User: The target is a Tll0287-like domain-containing protein, or possibly one domain of it: MMKKIIYISIILPFVFSCNSNEKISKDIFEEVNKSMEVKKLSEVEILDEAMAWGEEISSEAQNQLISALQKAIEEKGISEAVEYCNIEAIPMVQELSTKHKVTIKRASFAYRNPTDKPSEDEAAILDAYAYNAENDIKNEPNIQKLENGEILLYTKAIQIPNSFCLNCHGKEGIDISEETLGKIDRLYPDDKAKGHKIGDLRGMWSIKIPKSEVIKRL

The starting design is an 89-residue minibinder: MTEAEELKELFFSLLDELEAMRGSKRKLIQIFQSQQARLKSIDLTEEQSDEIKAALDKAIAATGDEDLKFIYEQLYYSLFVRQEKAAAQ

The two are predicted to dock like this:
């Protein structure tokens, strides 16, 4: 005598669930699309603020360095001002970094100070900026995500704007005086920042901005 | 081909190029940076905007590559957020 309790119809509530859940699946899909739209706008607002803040910080840093360099040249001359970049620029950048709660660096493949050597993330951006400069494509500020999005890296290209910069970055024996060259070679034995022309990519401002600090400013 | 169709073709060609470079952050940055000036000059019709937003939304949802996803978010900013702010001012 066979004892069988087999209810195939009971086991098939799975088919019921698929059919009755089609409307719910459409509702969930629409809700996911709305959520993605809101999230996308939030990320874009963070990008916009990081761009604006990075421009503010890089402009402040550039203005302070240029003002201090001009003063050193007026008081001591071009050759003596080379020592300014070795002694004074690092503390100034560190002070601004502390003030804004960010990390500020001038990154360059053609670094004068070895501390300006680019990281791999910075190198990728400098390659793009160098390509654009060589091909007469305008360089724009850039944002990249680092550390799983916890850090926003703001970058702004630095290109040689005029012949005045060539006094320290131009061609040896043509743009750079013997006196200035002697000081560069003594202070920066591994210097790579000579032979530039107007328009050349000199480097970039590289500003690591904690995402949490950007959000506080929204 | 109209100017509007050329711009839409440029955008979808850019998406294909970016997808092909998935996994190479250096190449993604290079491609995006080389097109920034053209992206800033794009003037889209409402229909083109809707098509491109839908394509970006789909691309963002489909990708597991965080670098590529961030590039798509930057494209959205350049095309729709920056331009809307400029028009409102």
């Amino acid at each position: 005598m066979m004892k069988k309790i087999i209810y195939i119809s009971i086991i098939l509530p799975f088919v019921f669930s698929c059919n009755s859940n089609e409307k719910i699946s459409k509702d969930i899909f629409e809700e996911v699309n709305k959520s993605m739209e809101v999230k996308k706008l939030s990320e874009v607002e963070i990008l916009d603020e990081a761009m604006a803040w990075g421009e503010e910080i890089s402009s402040e840093a550039q203005n302070q360095l240029i003002s201090a360099l001009q003063k050193a040249i007026e008081e001591k001359g071009i050759s003596e001002a080379v020592e300014y970049c070795n002694i004074e620029a690092i503390p100034m950048v560190q002070e601004l970094s502390t003030k804004h709660k960010v990390t500020i660096k001038r990154a360059s493949f053609a670094y004068r100070n070895p501390t300006d050597k680019p990281s791999e993330d910075e190198a990728a951006i400098l390659d793009a900026y160098a390509y654009n400069a060589e091909n007469d494509i305008k360089n724009e500020p850039n944002i990249q995500k680092l550390e799983n999005g916890e850090i926003l890296l703001y970058t702004k290209a630095i290109q040689i704007p005029n012949s005045f910069c060539l006094n320290c970055h131009g061609k040896e024996g043509i743009d750079i005086s013997e006196e200035t060259l002697g000081k560069i070679d003594r202070l920066y034995p591994d210097d790579k920042a000579k032979g530039h022309k107007i328009g050349d990519l000199r480097g970039m401002w590289s500003i690591k901005i904690p995402k949490s600090e950007v959000i506080k400013r929204l | 081909m109209t100017e509007a169709e050329e711009l839409k073709e440029l955008f979808f060609s850019l998406l294909d190029e970016l997808e092909a470079m998935r996994g190479s952050k250096r190449k993604l940055i290079q491609i995006f940076q080389s097109q920034q000036a053209r992206l800033k000059s794009i003037d889209l019709t409402e229909e083109q905007s809707d098509e491109i937003k839908a394509a970006l939304d789909k691309a963002i949802a489909a990708t597991g590559d965080e670098d590529l996803k961030f590039i798509y978010e930057q494209l959205y900013y350049s095309l729709f957020v920056r331009q809307e702010k400029a028009a409102a001012q």

Where on the target does it sit?

Model: All structures and binding outcomes here are computed rather than measured. The site spans two helical stretches of the target, around residues 36–51 and 120–132, plus a strand at 142–146 and the loop before it. Binder helix 2 lies along the second stretch, helix 4 lies along the first, and both reach the strand.

User: The first round mutates binder Lys25, in helix 2, which forms a salt bridge with target Asp121 and a hydrogen bond to the backbone of target Lys145. What does Lys25→Met do to the strength of the complex?

Model: It is predicted to weaken it greatly, so the start remains the working design. No reliable binding pose emerges. Methionine has neither lysine's charge nor its side-chain hydrogen-bond donor, which probably costs an anchor.

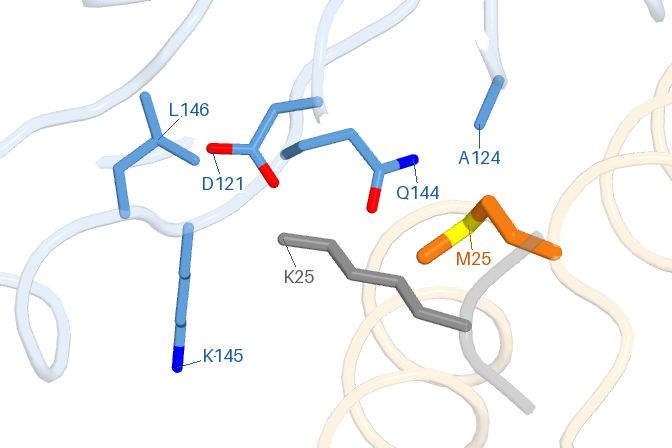
Lys25→Met near target Asp121 and Lys145, with the old side chain gray, the new one orange and target residues blue. Dashes in these pictures mark polar contacts in a single prediction; the text goes by what most predictions agree on, which may be fewer bonds.

User: Gln74, in binder helix 4, rests against target Leu47 and hydrogen-bonds to the backbone of target Ile143. How does Gln74→Met affect the thermodynamic favourability of binding?

Model: It goes up in the prediction, and Met74 joins the working design. Methionine gives up the hydrogen bond but nestles against both residues, suggesting that a flexible nonpolar chain suits this hydrophobic patch.

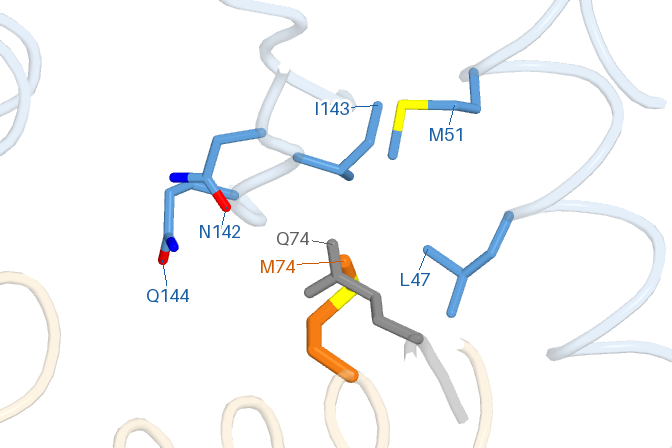
Gln74→Met beside target Leu47, Met51 and Ile143.

User: Binder Ile29 touches target Ala124, Ile125 and Gln144; binder Ala37 touches target Lys138; binder Asp57 pairs with target Lys40; and binder Phe70 covers target Leu47 and residues 143–145. Is Ile29→Val/Ala37→Arg/Asp57→Arg/Phe70→Trp affinity-enhancing, affinity-reducing or affinity-neutral?

Model: Strongly affinity-reducing, as modelled, so none is kept. Val29 only grazes the target, Arg37 retains its contact, and Arg57 replaces a salt bridge with like charges close together. Trp70 bonds to the target's Ile143 backbone but leaves Leu47. Lost packing and repulsion are plausible causes, though no single mutation can be blamed.

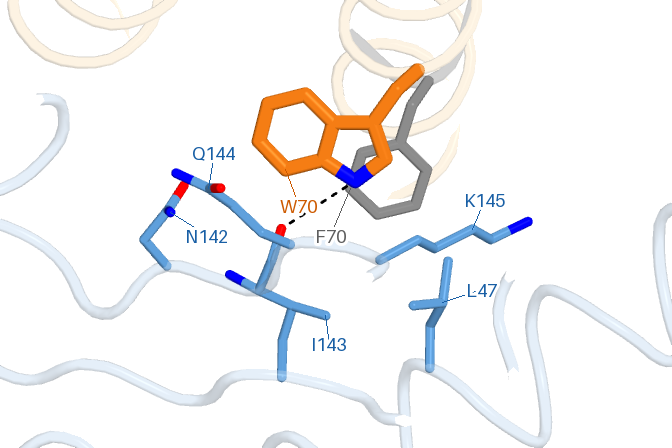
Phe70→Trp beside target Leu47, Ile143 and Lys145.

User: Arg26, in binder helix 2, lies against target Ala124 and forms a salt bridge with target Asp127. Is Arg26→Tyr likely to strengthen binding?

Model: No, it is predicted to weaken it, and Arg26 stays. Tyrosine still touches the alanine and hydrogen-bonds to the aspartate, but the charge pairing goes. Binder Gln33 and Gln36 also lose hydrogen bonds, which may contribute.

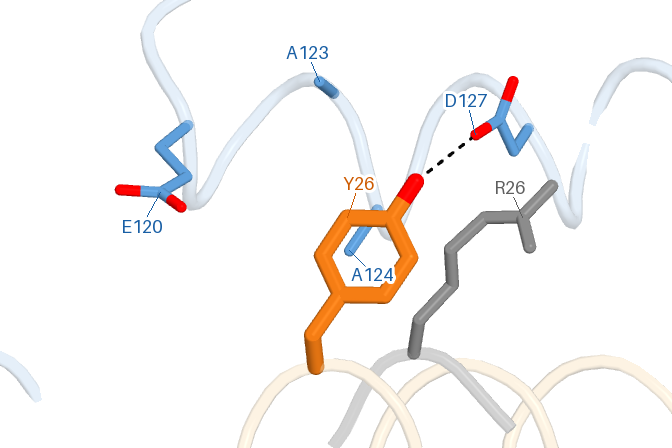
Arg26→Tyr beside target Ala124 and Asp127.

User: Phe70, in binder helix 4, contacts the target's Leu47, Ile143, Gln144 and Lys145. What does Phe70→His do to the strength of the complex?

Model: It strengthens the modelled complex, and His70 is carried forward. Histidine stays against target Ile143 and Lys145 and adds a hydrogen bond to the Ile143 backbone, while binder Gln33 changes partners. A compact polar ring probably suits the strand's exposed backbone.

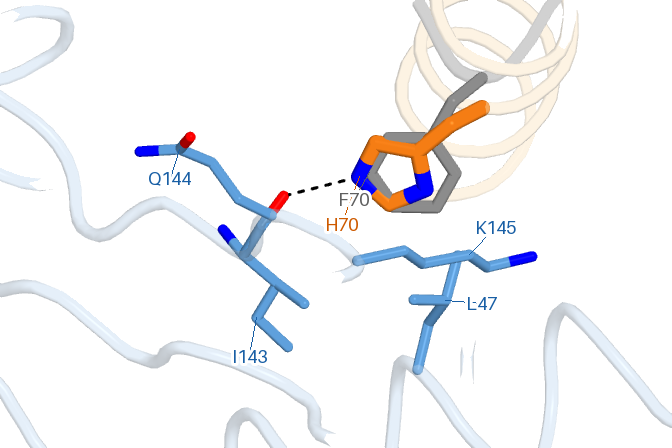
Phe70→His beside target Leu47, Ile143, Gln144 and Lys145.

User: Gln30, in binder helix 2, only brushes target Ala128. How is the favourability of binding affected by Gln30→Leu?

Model: It is predicted to go down sharply, so Gln30 remains. Leucine contacts the target's Ile125, Ala128, Tyr129 and Asn142, but the binder shifts. Its Lys25 loses the salt bridge to target Asp121, and its Arg26 moves there from target Asp127. The added packing seems to come at the cost of a better arrangement.

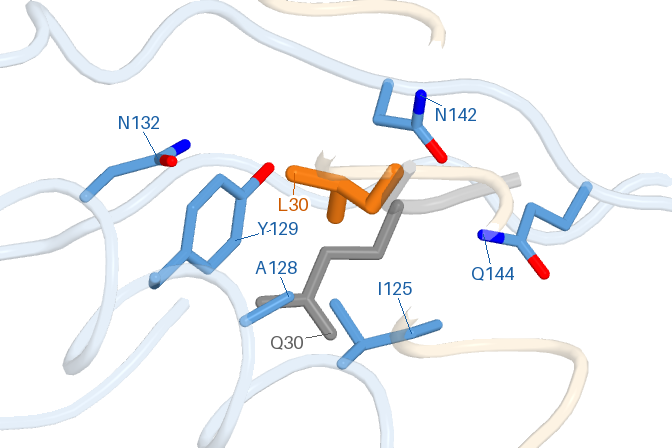
Gln30→Leu near target Ile125, Ala128, Tyr129 and Asn142, with the old binder laid onto the new pose.

User: Glu73, in binder helix 4, pairs with target Lys145 but also presses against the like-charged target Glu43. How would you categorise Glu73→Phe?

Model: Affinity-neutral in the prediction, and it is not adopted in this round. The ring lies against target Lys40 and Glu43. Relief from repulsion may roughly offset the lost salt bridge.

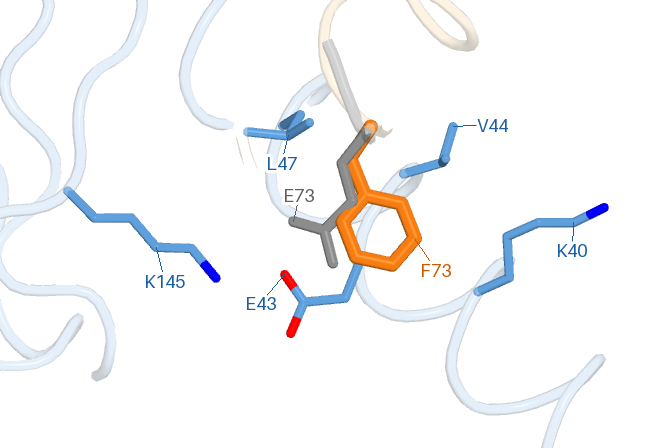
Glu73→Phe among target Lys40, Glu43 and Lys145.

User: With His70 in place, binder Arg26 still meets target Ala124 and Asp127. Is Arg26→Tyr likely to strengthen binding here?

Model: No, predicted binding is much weaker, and the mutation is dropped. Tyrosine touches both residues but makes neither a salt bridge nor a hydrogen bond, probably leaving the aspartate without a good partner.

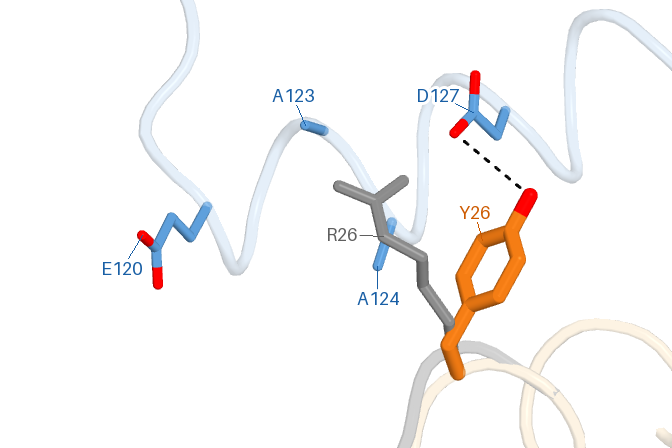
Arg26→Tyr near target Glu120, Ala123, Ala124 and Asp127.

User: What does Arg26→Leu, replacing that same arginine, do to the strength of the complex?

Model: It weakens the computed complex greatly, so arginine stays. Leucine keeps only the contact with target Ala124, suggesting that nonpolar packing cannot replace a polar link to target Asp127.

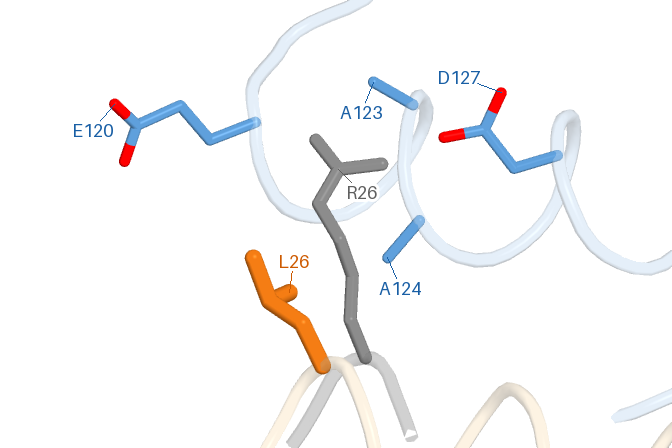
Arg26→Leu beside target Ala124 and Asp127.

User: Binder Leu7, in helix 1, and Ser24, in a loop, have no steady target contact. Binder Glu73 meets target Glu43 and Lys145, while Tyr77 on the same helix touches target Val44, Asp48 and Met51, hydrogen-bonding to the aspartate. How does Leu7→Phe/Ser24→Asn/Glu73→Phe/Tyr77→His affect the favourability of binding?

Model: It goes up, as predicted, and all four enter the working design. Phe7 and Asn24 make no lasting target contact. Phe73 rests on target Lys40 and Glu43, and His77 keeps the bond to target Asp48 and the contact with target Met51. Binder Gln33 now bonds to the target's Asn142 and Ile125 backbone. Glu73→Phe alone makes little difference, so the other mutations or the combination probably matter, but the credit cannot be divided.

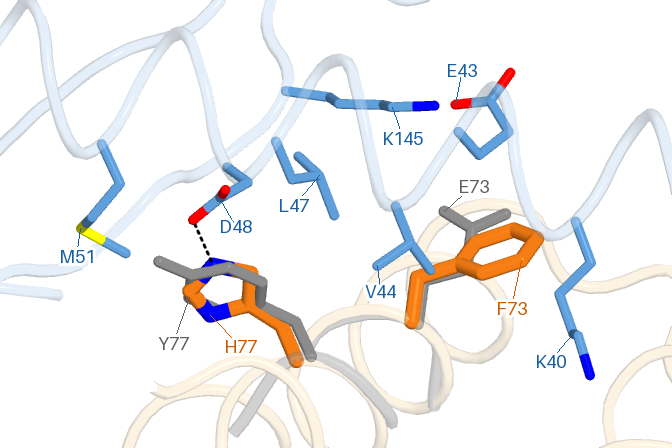
Tyr77→His and Glu73→Phe near target Lys40, Glu43, Asp48 and Met51.

User: Binder Met74 sits against target Leu47 and Ile143. Categorise Met74→Ile by its effect on affinity.

Model: Affinity-reducing in the model, so Met74 is retained. Isoleucine only skims the target's Leu47, Asn142 and Ile143. It is hydrophobic too, but its shorter, branched chain probably lacks the reach.

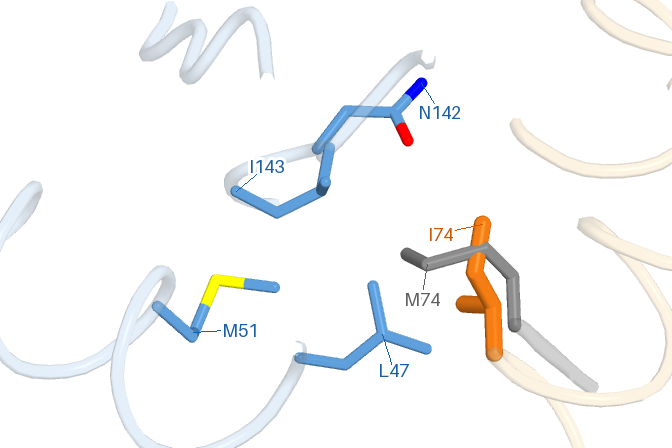
Met74→Ile beside target Leu47, Asn142 and Ile143.

User: In this working design, binder Arg26 keeps its contact with target Ala124 and its bridge to target Asp127. Is Arg26→Tyr likely to strengthen binding now?

Model: No, it is predicted to be about neutral, and Arg26 stays. Tyrosine touches both and hydrogen-bonds to the aspartate. Elsewhere, binder Ile60 meets target Lys40 and binder Gln83 bonds to target Asp48. These may compensate for the missing charge, so the mutation's cost appears to depend on the surrounding design.

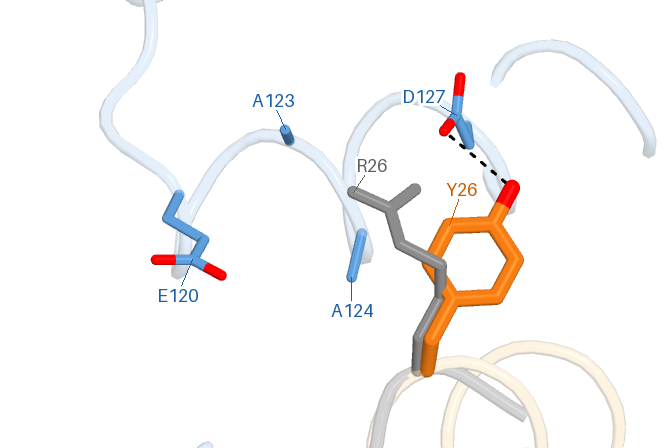
Arg26→Tyr with target Ala123, Ala124 and Asp127.

User: Ile29, in binder helix 2, fits against the target's Ala124, Ile125 and Gln144. What does Ile29→Ala do to the strength of the complex?

Model: It is predicted to weaken it, and is set aside. Alanine scarcely reaches target Ile125, and binder Arg26 loses its salt bridge. Isoleucine's bulk probably seats the helix so that its neighbours can make their polar contacts.

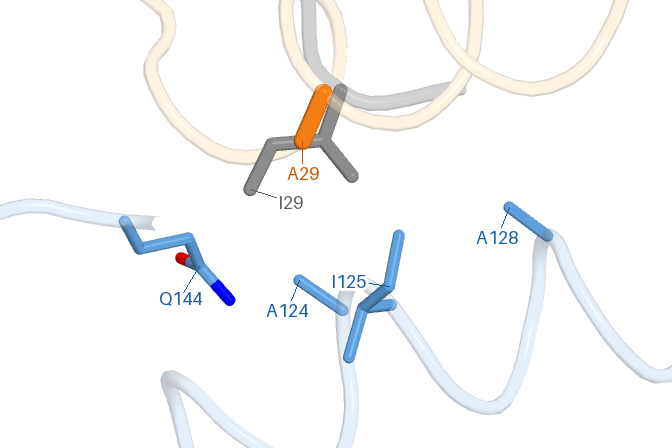
Ile29→Ala among target Ala124, Ile125 and Gln144.

User: Returning to binder Arg26, against target Ala124 and Asp127, how does Arg26→Glu affect the favourability of binding?

Model: It falls steeply in the prediction, leaving the working design unchanged. The binder takes a different pose, in which Glu26 has no steady target contact. Repulsion from target Asp127 is a likely cause.

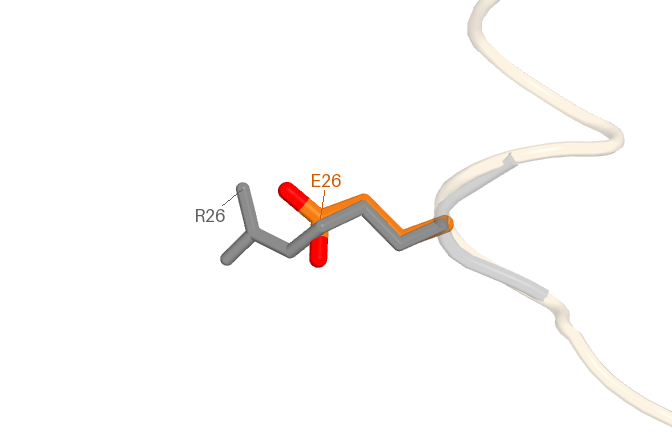
Arg26→Glu with the old binder laid onto the new pose and no target residue close enough to draw.

User: Gln33, in binder helix 2, touches target Ala128 and hydrogen-bonds to the target's Asn142 and Ile125 backbone, while its own backbone bonds to target Asn132. Which category fits Gln33→Arg?

Model: Strongly affinity-reducing, by prediction, so Gln33 stays. The binder cannot be placed with confidence, leaving no new contacts to interpret. The longer, charged arginine may not fit where a neutral amide can both donate and accept hydrogen bonds.

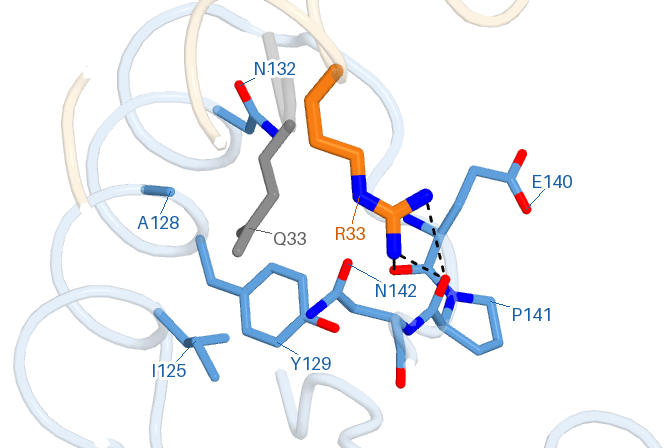
Gln33→Arg near target Ile125, Ala128, Asn132 and Asn142.

User: Along binder helix 2, Arg26 pairs with target Asp127, Ile29 sits around target Ile125, Ser34 grazes target Asn132 and Ile137, and Ala37 touches target Lys138. Is Arg26→Glu/Ile29→Thr/Ser34→Gln/Ala37→Pro likely to strengthen binding?

Model: No, it is expected to weaken it greatly, and none is kept. No dependable pose is found. Arg26→Glu is already damaging alone; threonine may also reduce packing and proline may disrupt the helix, but their shares are unknown.

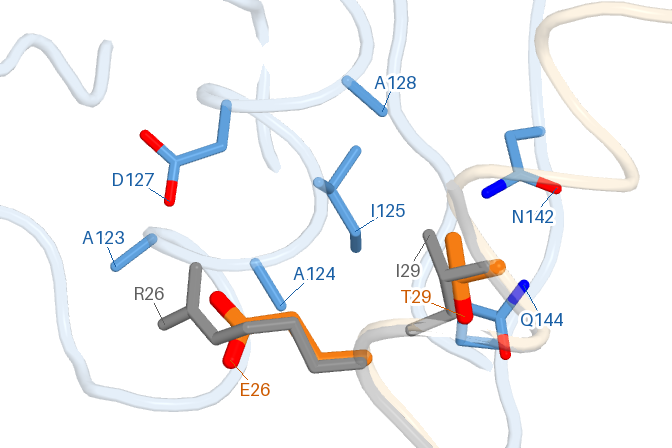
Ile29→Thr and Arg26→Glu near target Ala124, Ile125 and Asp127, with the variant laid onto the earlier design's pose.

User: Binder His70 and Met74 both touch target Leu47 and Ile143, with His70 bonding to the strand. Binder His77 bonds to target Asp48, which Val81 in the following binder loop also touches. What does His70→Phe/Met74→Tyr/His77→Tyr/Val81→Arg do to the strength of the complex?

Model: It weakens the modelled complex, so the set is dropped. Tyr74 bonds to the target's Ile143 backbone and Arg81 forms a salt bridge with target Asp48, but Phe70 and Tyr77 pack without the histidines' hydrogen bonds. Undoing the favourable Phe70→His may contribute, though this round does not isolate it.

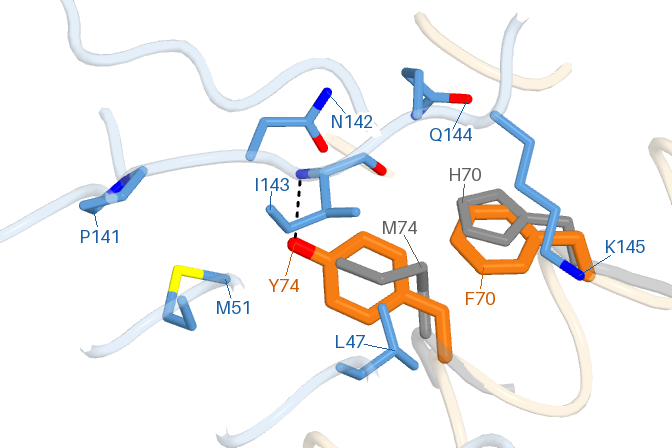
His70→Phe and Met74→Tyr near target Leu47, Met51, Ile143 and Lys145.

User: Ala61, in binder helix 3, makes only glancing contact with target Met36. Is Ala61→Ile affinity-enhancing, affinity-reducing or affinity-neutral?

Model: Affinity-neutral, as computed, and Ala61 stays. Isoleucine does settle against target Met36, but this contact may be too peripheral to matter.

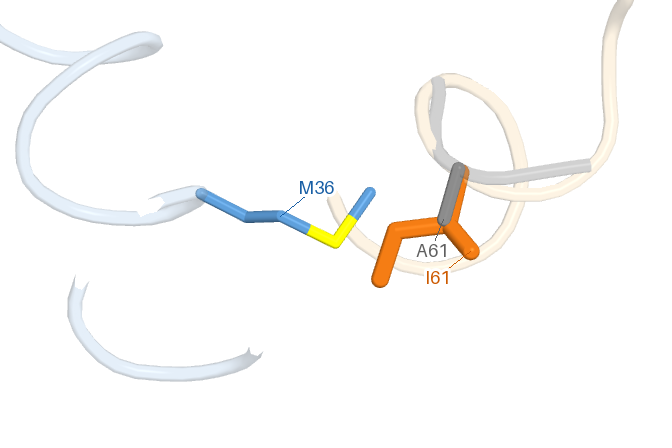
Ala61→Ile beside target Met36.

User: Which design comes out best overall?

Model: The one carrying Leu7→Phe/Ser24→Asn/Phe70→His/Glu73→Phe/Gln74→Met/Tyr77→His. It is predicted to bind far better than the start, with a confidently modelled interface.

Its sequence is: MTEAEEFKELFFSLLDELEAMRGNKRKLIQIFQSQQARLKSIDLTEEQSDEIKAALDKAIAATGDEDLKHIYFMLYHSLFVRQEKAAAQ

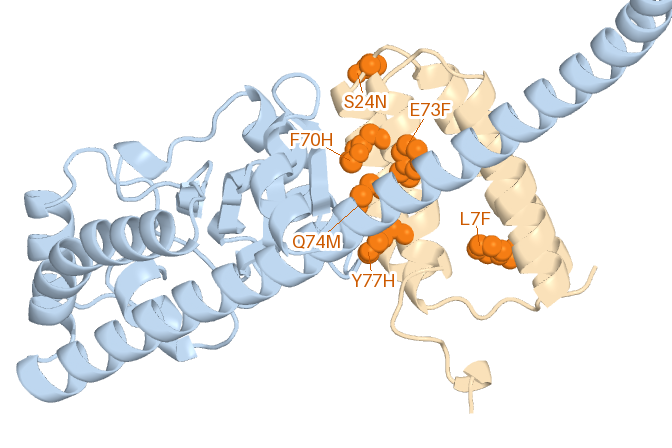
The final complex, with the target pale blue, the binder pale orange and side chains that differ from the start as orange spheres.

User: What does this target want from a binder?

Model: On binder helix 2, the predictions favour Lys25 reaching the target's Lys145 backbone, Arg26 pairing with target Asp127, a bulky hydrophobic Ile29 against target Ile125, and the Gln33 amide linking the target's helix and strand. Tyrosine at 26 is tolerated in only one background. Salt bridges from binder Lys40 to target Glu140 and from binder Asp57 to target Lys40 persist, though neither is tested alone.

On binder helix 4, they favour a small hydrogen-bonding ring at 70 and a long, flexible nonpolar chain at 74, both against target Leu47 and Ile143. Phe73 over target Glu43 and His77 at target Asp48 are favoured only as part of a group.

They argue against methionine at binder position 25, leucine or glutamate at 26, a smaller residue at 29, leucine at 30, arginine at 33 and isoleucine at 74. Extra hydrophobic contact does not by itself improve predicted binding, and can hurt when it pulls the binder off its polar anchors.